# Side-chain swaps in a nanobody against an ABC transporter protein

The target is an ABC transporter ATP-binding protein from Paenibacillaceae, or possibly one domain of it.

Target sequence: MPSFGNIPAERAALESTYEGLATVMEQRDVKDPVTGKTRQQPVVVLADEPCALSQSSLLAATQTVAANQISYDAKLFISPDVLIQPGSRITVTQNGMVFQGEQAGQPFRYATHQEIKLREVKNA

Starting nanobody (VHH): EVQLLESGGGEVQPGGSLRLSCAASGFTFSSYQMSWYRQAPGKQREWVSTITRSGTTLYAESVKGRFTISRDNAKNTLYLQMSSLRAEDTAVYYCATPDRSARGYLSEDSFKYWGQGTLVTVKP

A model of the two together, with the target as the first chain:
Amino acid sequence: MPSFGNIPAERAALESTYEGLATVMEQRDVKDPVTGKTRQQPVVVLADEPCALSQSSLLAATQTVAANQISYDAKLFISPDVLIQPGSRITVTQNGMVFQGEQAGQPFRYATHQEIKLREVKNA
Amino acid sequence: EVQLLESGGGEVQPGGSLRLSCAASGFTFSSYQMSWYRQAPGKQREWVSTITRSGTTLYAESVKGRFTISRDNAKNTLYLQMSSLRAEDTAVYYCATPDRSARGYLSEDSFKYWGQGTLVTVKP
Repeated sequence: MPSFGNIPAERAALESTYEGLATVMEQRDVKDPVTGKTRQQPVVVLADEPCALSQSSLLAATQTVAANQISYDAKLFISPDVLIQPGSRITVTQNGMVFQGEQAGQPFRYATHQEIKLREVKNA
Repeated sequence: EVQLLESGGGEVQPGGSLRLSCAASGFTFSSYQMSWYRQAPGKQREWVSTITRSGTTLYAESVKGRFTISRDNAKNTLYLQMSSLRAEDTAVYYCATPDRSARGYLSEDSFKYWGQGTLVTVKP
């Protein structure tokens, strides 16, 4: 039986190797259930999602053709079903490390996962 | 019947500290993310802090470095340790949880369960 057509099993096997957890916060329109009025509020839209975070080799201060390379600090491997909106703050915990960042560039989406470049956000 | 009961509010001087508690019952506390919100007189309710099931913490910028959220799953209790309190922290503080416990992407924000609130007053 060919195995290449069993995406759910392949995705589950890949996800079993993930050692990180991602939590995503967005600014969202939230309707007040009493008044019916809507306002922007920070919302955790995804919590503790299995992921893998990999430090980019480009972060080793490598001088490249700078105009052609997007500066990013890490690459996130996560479920292809996650939709991360622009402006979201992404927090990853992995192996005792905490990384906070935002999406840099467009995700690359595959059947079993997606890859998202992240730029670290330094808090004041 | 889900119940959330806040306590620990009171009057403090600027620079003072308080610890708020939220006793939870009627659901599997350890499976839910938990949040603190606050509402100052004449203002809309605002997000303060969230702790995820795995223990990841997130804070509004206005409280970061001064407030610490924590949870004790054995006691079904959420905490907010507040320090360096300022007049602008005066508000009724609420604990809240969304209407679902499983990891997954929230397509709409739905904080269904709220406590009755505890008043914190920071004297001018």

The site centres on a target strand running from Q41 to E49, with a hydrophobic middle and an acidic end. Of the nanobody's three binding loops, CDR1 rests against target V44, CDR2 meets A47 and D48, and CDR3 lies along V45 and L46 while reaching E26, R28, E49 and P50. The framework adds contacts with target M25, R39, Q41 and P42.

Residues are numbered sequentially along each chain, without an antibody numbering scheme. Each trial alters the working design, meaning the best variant so far, and is compared with it. All structures and outcomes are computed predictions, with no binding measured.

## 1. S107Q

Binder S107, in CDR3, is linked to target R28 by a backbone hydrogen bond. With glutamine in its place the variant ranks lower, so serine stays.

The variant cannot be placed reliably on the target, which leaves its contacts unknown. A backbone bond needs no particular side chain, but the longer glutamine may disturb the loop shape that presents it.

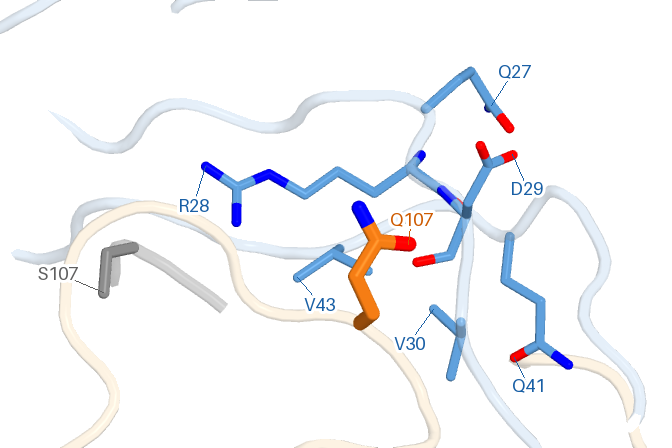
S107Q is overlaid on the earlier pose near target R28, V30 and V43, with the old side chain gray, the new one orange and the target's residues blue. Dashes in these pictures mark polar contacts in a single prediction; the text follows the consensus of the predictions, so the two can differ.

## 2. Y105F

Binder Y105, also in CDR3, hydrogen-bonds to target E26 and R28 and lies against V45 and L46. Phenylalanine keeps the ring without its hydroxyl. The swap is expected to hurt and is dropped.

No dependable pose emerges. Since only the hydroxyl differs, its hydrogen bonds probably help hold the loop in place.

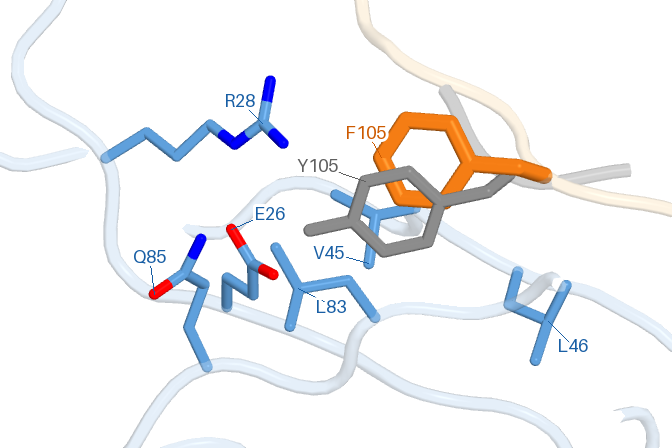
Y105F is shown among target E26, R28, V45 and L46.

## 3. R53S

In CDR2, binder R53 makes a backbone hydrogen bond to target D48. The serine variant ranks higher and becomes the working design.

S53 keeps the backbone bond and also engages D48 with its hydroxyl. The gain may come from that bond, from shedding arginine's bulky end group, or both. Arginine looks like a natural partner for aspartate, yet here it forms no salt bridge in the model.

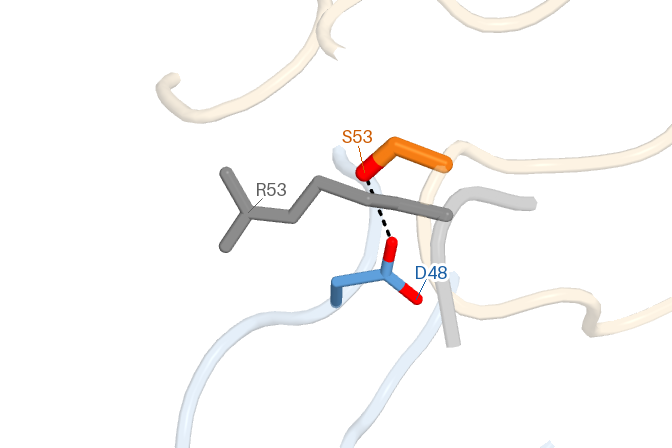
R53S is shown beside target D48.

## 4. D109P

Binder D109, in CDR3, has no consistent contact with the target. Swapping it for proline leaves the ranking about level, and aspartate is retained.

P109 does settle against target R28 and V43. Its ring also restricts the backbone, which might offset that packing. Added contact alone does not guarantee a better design.

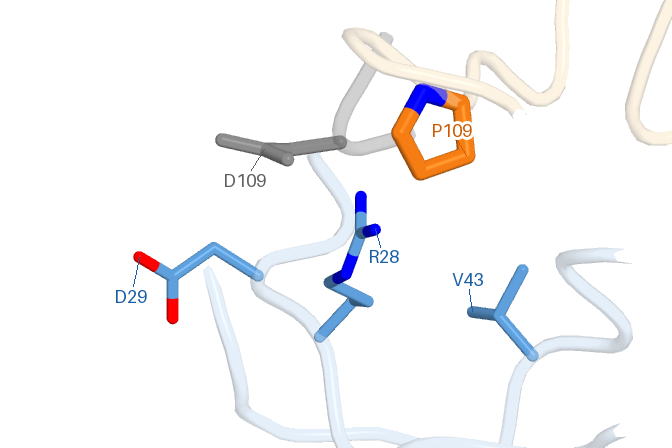
D109P appears with target R28, D29 and V43.

## 5. Y105D

In the working design, binder Y105 hydrogen-bonds to target E26 and R28 and leans on V45. The aspartate variant is expected to be a weaker binder and is set aside.

D105 holds no lasting contact. It is probably too short to reach tyrosine's polar partners, and it has no ring to cover the valine. Together with Y105F, this suggests that the position uses both ring and hydroxyl.

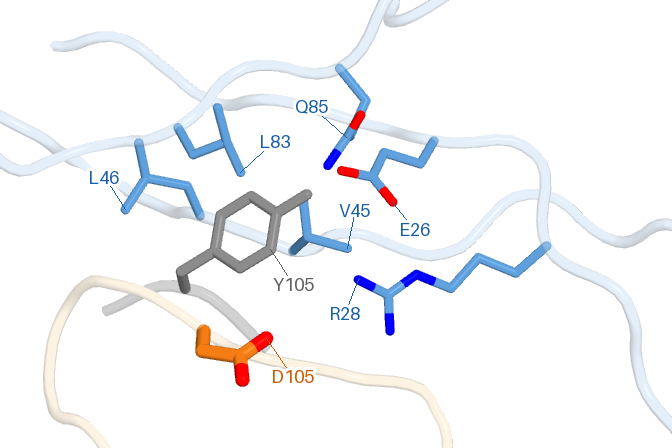
Y105D is drawn with target E26, R28, V45 and L46.

## 6. S53N

Binder S53 bonds to target D48 through its backbone and side chain. Asparagine replaces the hydroxyl with a larger amide. The result is inferior by the score, so S53 remains.

N53 only grazes D48, and even the backbone bond is gone. The amide may fit this turn poorly and shift it away from the carboxylate.

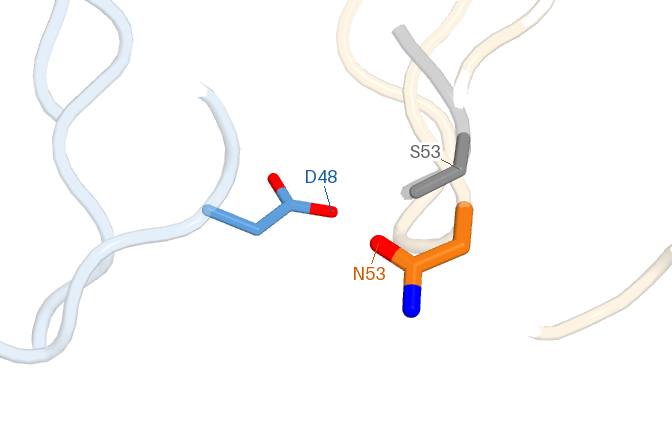
S53N is shown next to target D48.

## 7. S54F

The neighbouring binder residue, S54, likewise holds target D48 through backbone and side-chain hydrogen bonds. Phenylalanine here ranks far lower and is not kept.

The prediction settles on no clear binding arrangement. A likely reason is that the swap removes a hydrogen-bond donor and crowds a charged group with a large nonpolar ring.

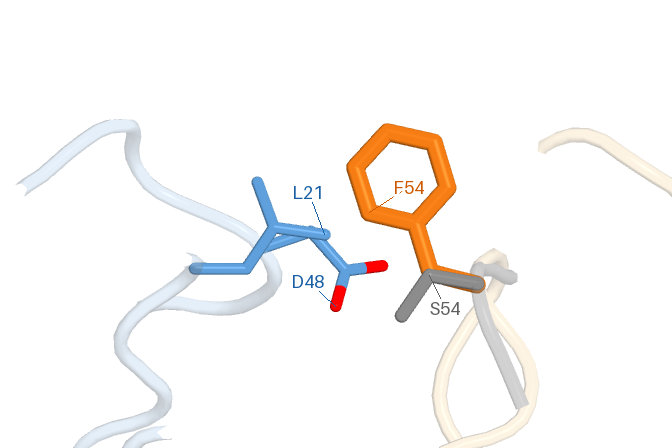
S54F is superimposed on the earlier pose, near target L21 and D48.

## 8. T52D

Binder T52, in CDR2, sits against target A47 and D48 and hydrogen-bonds to the latter. Aspartate is expected to hurt greatly, and the working design keeps threonine.

The variant's placement is uncertain, but the chemistry suggests a cause. A hydroxyl that can donate a hydrogen bond to D48 gives way to a carboxylate that would repel it.

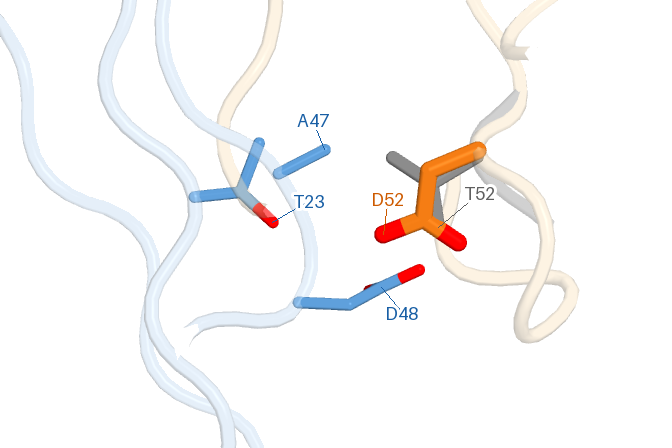
T52D is laid over the earlier pose beside target T23, A47 and D48.

## 9. F111Y

Binder F111, in CDR3, makes no persistent contact with the target. Tyrosine adds a hydroxyl to its ring. This variant ranks lower and is discarded.

It yields no trustworthy pose, and the contacts do not explain the loss. F111 may support the loop from within the nanobody.

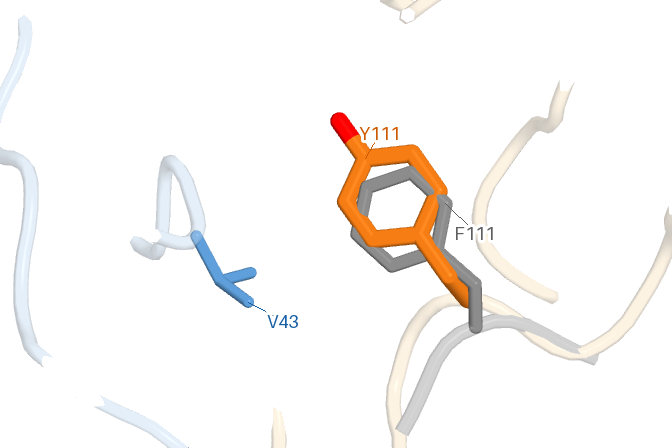
F111Y is overlaid on the earlier pose near target V43.

## 10. L58V

Binder L58, at the end of CDR2, lightly brushes target T23, V44, T91 and Q100. With valine, the design is expected to be a much weaker binder, so leucine stays.

No reliable complex is predicted, and such faint contacts hardly account for so large a drop. Valine is shorter and branches nearer the backbone, so it may fail to fill the space between the proteins.

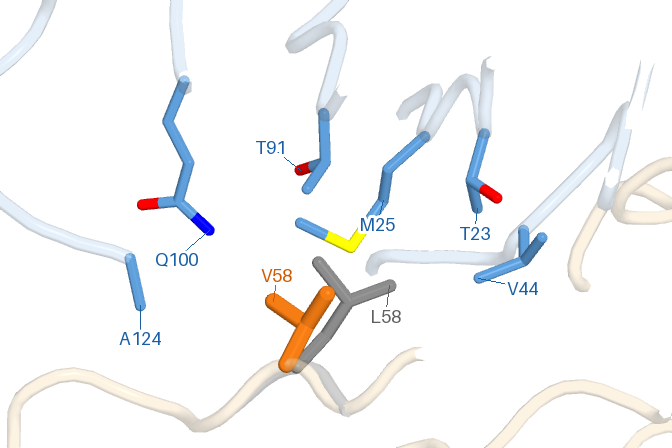
L58V is placed on the earlier pose among target T23, M25, V44, T91 and Q100.

## 11. R103D

Binder R103, in CDR3, rests on target P50 in the working design. Aspartate reverses its charge and shortens it. The variant is far inferior by the score and is not carried forward.

Its contacts cannot be assigned with confidence. Repulsion is a plausible cause, since target D48 and E49 lie nearby, and R103 pairs with E49 in the starting design.

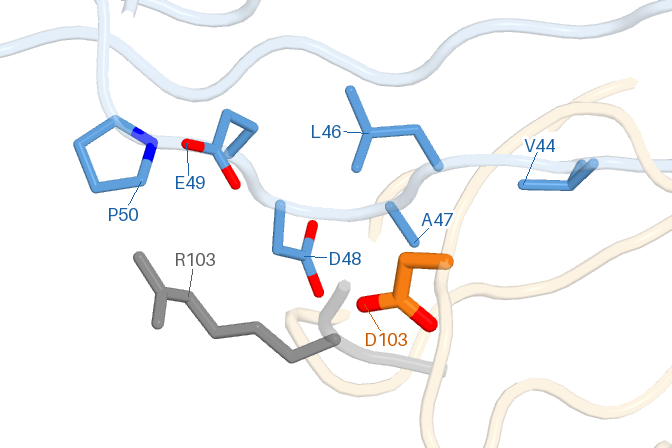
R103D is superimposed on the earlier pose near target A47, D48, E49 and P50.

## 12. S53K

Binder S53, with its backbone and hydroxyl bonds to target D48, is swapped for the long, positively charged lysine. The two designs rank about equally, and serine is kept.

K53 retains only the backbone bond, so the hydroxyl is dispensable, perhaps because lysine's charge compensates. Serine and lysine both preserve a backbone bond that asparagine loses. Arginine preserves it too, however, and the contacts do not explain why it fares less well.

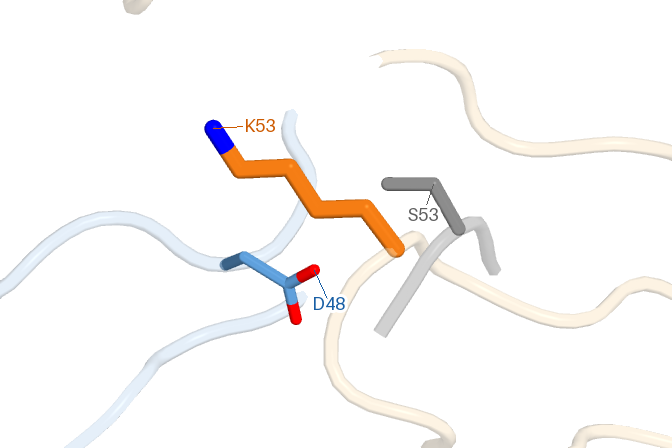
S53K appears beside target D48.

## 13. Q33L

Binder Q33, in CDR1, presses against target V44. Leucine is of similar size but nonpolar. The swap is expected to help, and it joins R53S in the working design.

L33 itself only skims target V44 and A47. Elsewhere, binder L58 gains packing against target M25, while binder K64 comes near the like-charged target R89. The benefit may therefore be indirect: removing an amide from a hydrophobic patch could let the surrounding surfaces fit better, despite that possible repulsion.

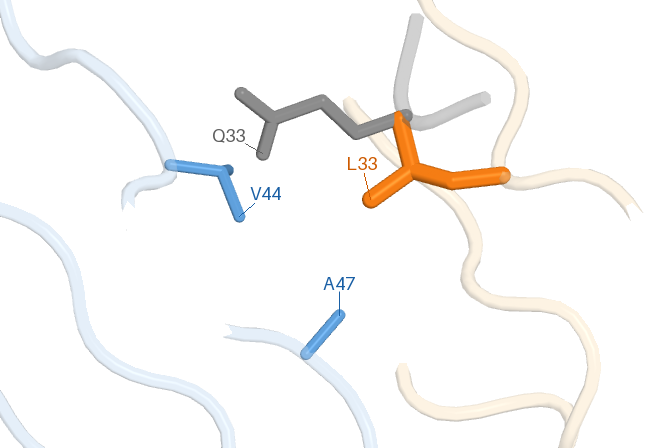
Q33L is shown with target V44 and A47.

## 14. G104R

Binder G104, in CDR3, has only glancing contact with target V45 and L46. Arginine puts a long, charged side chain where there was none. The variant ranks higher and becomes the working design.

R104 lies against target L46 and V82 and forms a salt bridge with E49, although it also approaches the positive R11. Binder R103 now contacts target A47 and pairs with it backbone to backbone, and binder Y105 pairs similarly with target V45. Binder T56 loses its contact with target T91.

Arginine probably suits this spot because its hydrocarbon stem covers nonpolar residues while its tip reaches an acid. That anchoring may also align CDR3 with the target strand.

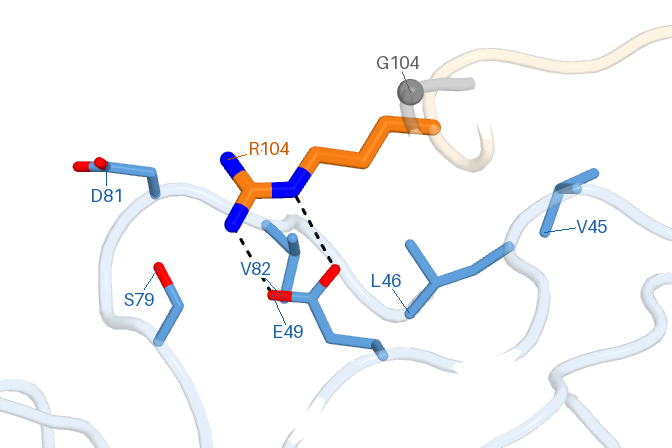
G104R is drawn among target V45, L46, E49 and V82.

## 15. T52S

Binder T52 now both hydrogen-bonds to target D48 and packs against it. Serine keeps the hydroxyl and omits the methyl group. This design is expected to be a weaker binder, so threonine remains.

S52 still bonds to D48, but the packing disappears. Read alongside T52D, this suggests that the position needs a hydrogen-bond donor with enough bulk to sit snugly.

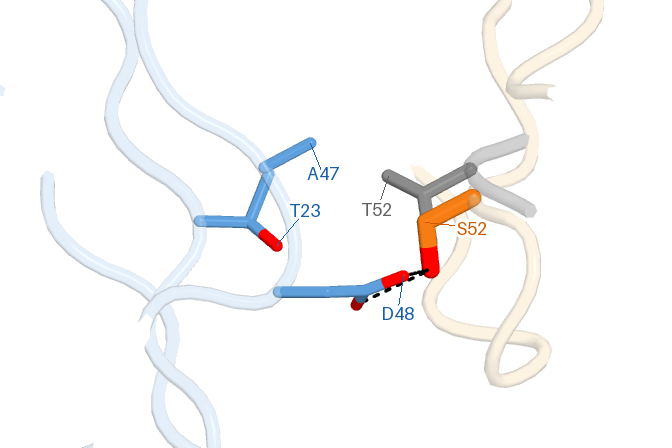
T52S is shown near target T23, A47 and D48.

## 16. T56N

Binder T56, in CDR2, lies against target T93. Swapping it for asparagine gives a variant that ranks far lower, and the working design is unchanged.

No well-defined pose is available to explain the drop. Threonine's compact, branched shape may both fit the target surface and steady the CDR2 turn around target D48.

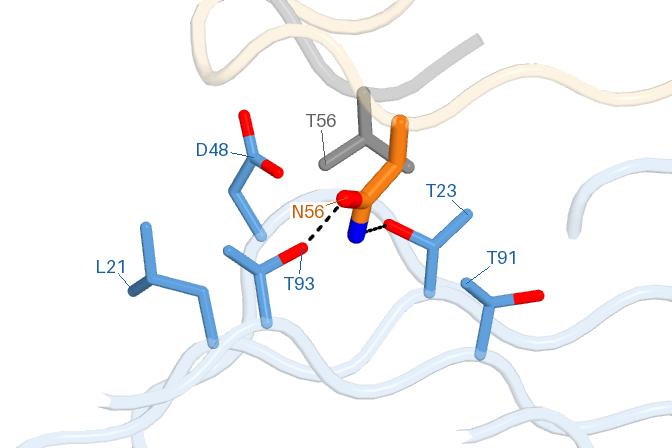
T56N is overlaid on the earlier pose near target D48, T91 and T93.

## The final design and what the target wants

The best design carries Q33L+R53S+G104R. It ranks far higher than the start, and its interface is predicted with moderate confidence.

Final sequence: EVQLLESGGGEVQPGGSLRLSCAASGFTFSSYLMSWYRQAPGKQREWVSTITSSGTTLYAESVKGRFTISRDNAKNTLYLQMSSLRAEDTAVYYCATPDRSARRYLSEDSFKYWGQGTLVTVKP

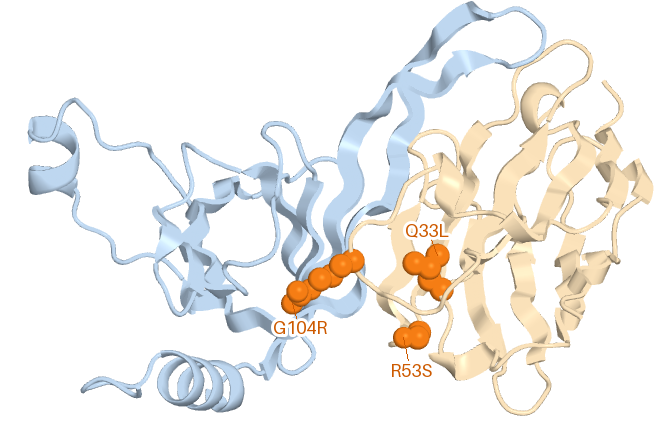
The final complex shows the target in pale blue and the binder in pale orange, with side chains that differ from the start as orange spheres.

The predictions favor a CDR2 that surrounds target D48 with hydrogen bonds from binder T52, S53 and S54. Small hydroxyl-bearing residues suit this turn, with threonine preferred at 52 and lysine also tolerated at 53. Nearby, binder T56 fits against target T93, and binder L58 reaches target M25 and T91. In CDR1, nonpolar leucine is preferred to glutamine at 33.

In CDR3, the predictions favor backbone pairing with target V45 and A47 through binder R103, Y105 and L106. Arginines at 103 and 104 suit the strand's acidic end, while L106 covers target V44 and V45. Binder position 105 appears to need tyrosine's ring and hydroxyl, and in the final model it hydrogen-bonds to the backbone of target D81. The framework, untested here, completes the interface, notably with binder W47 against target M25 and P42 and binder E46 paired with target R39.

The predictions disfavor acidic side chains at binder positions 52, 103 and 105, a bulky ring at 54, amides at 53, 56 and 107, and trimming T52 to serine or L58 to valine. They also favor keeping binder F111, a reminder that a residue with little target contact may still be sensitive to change.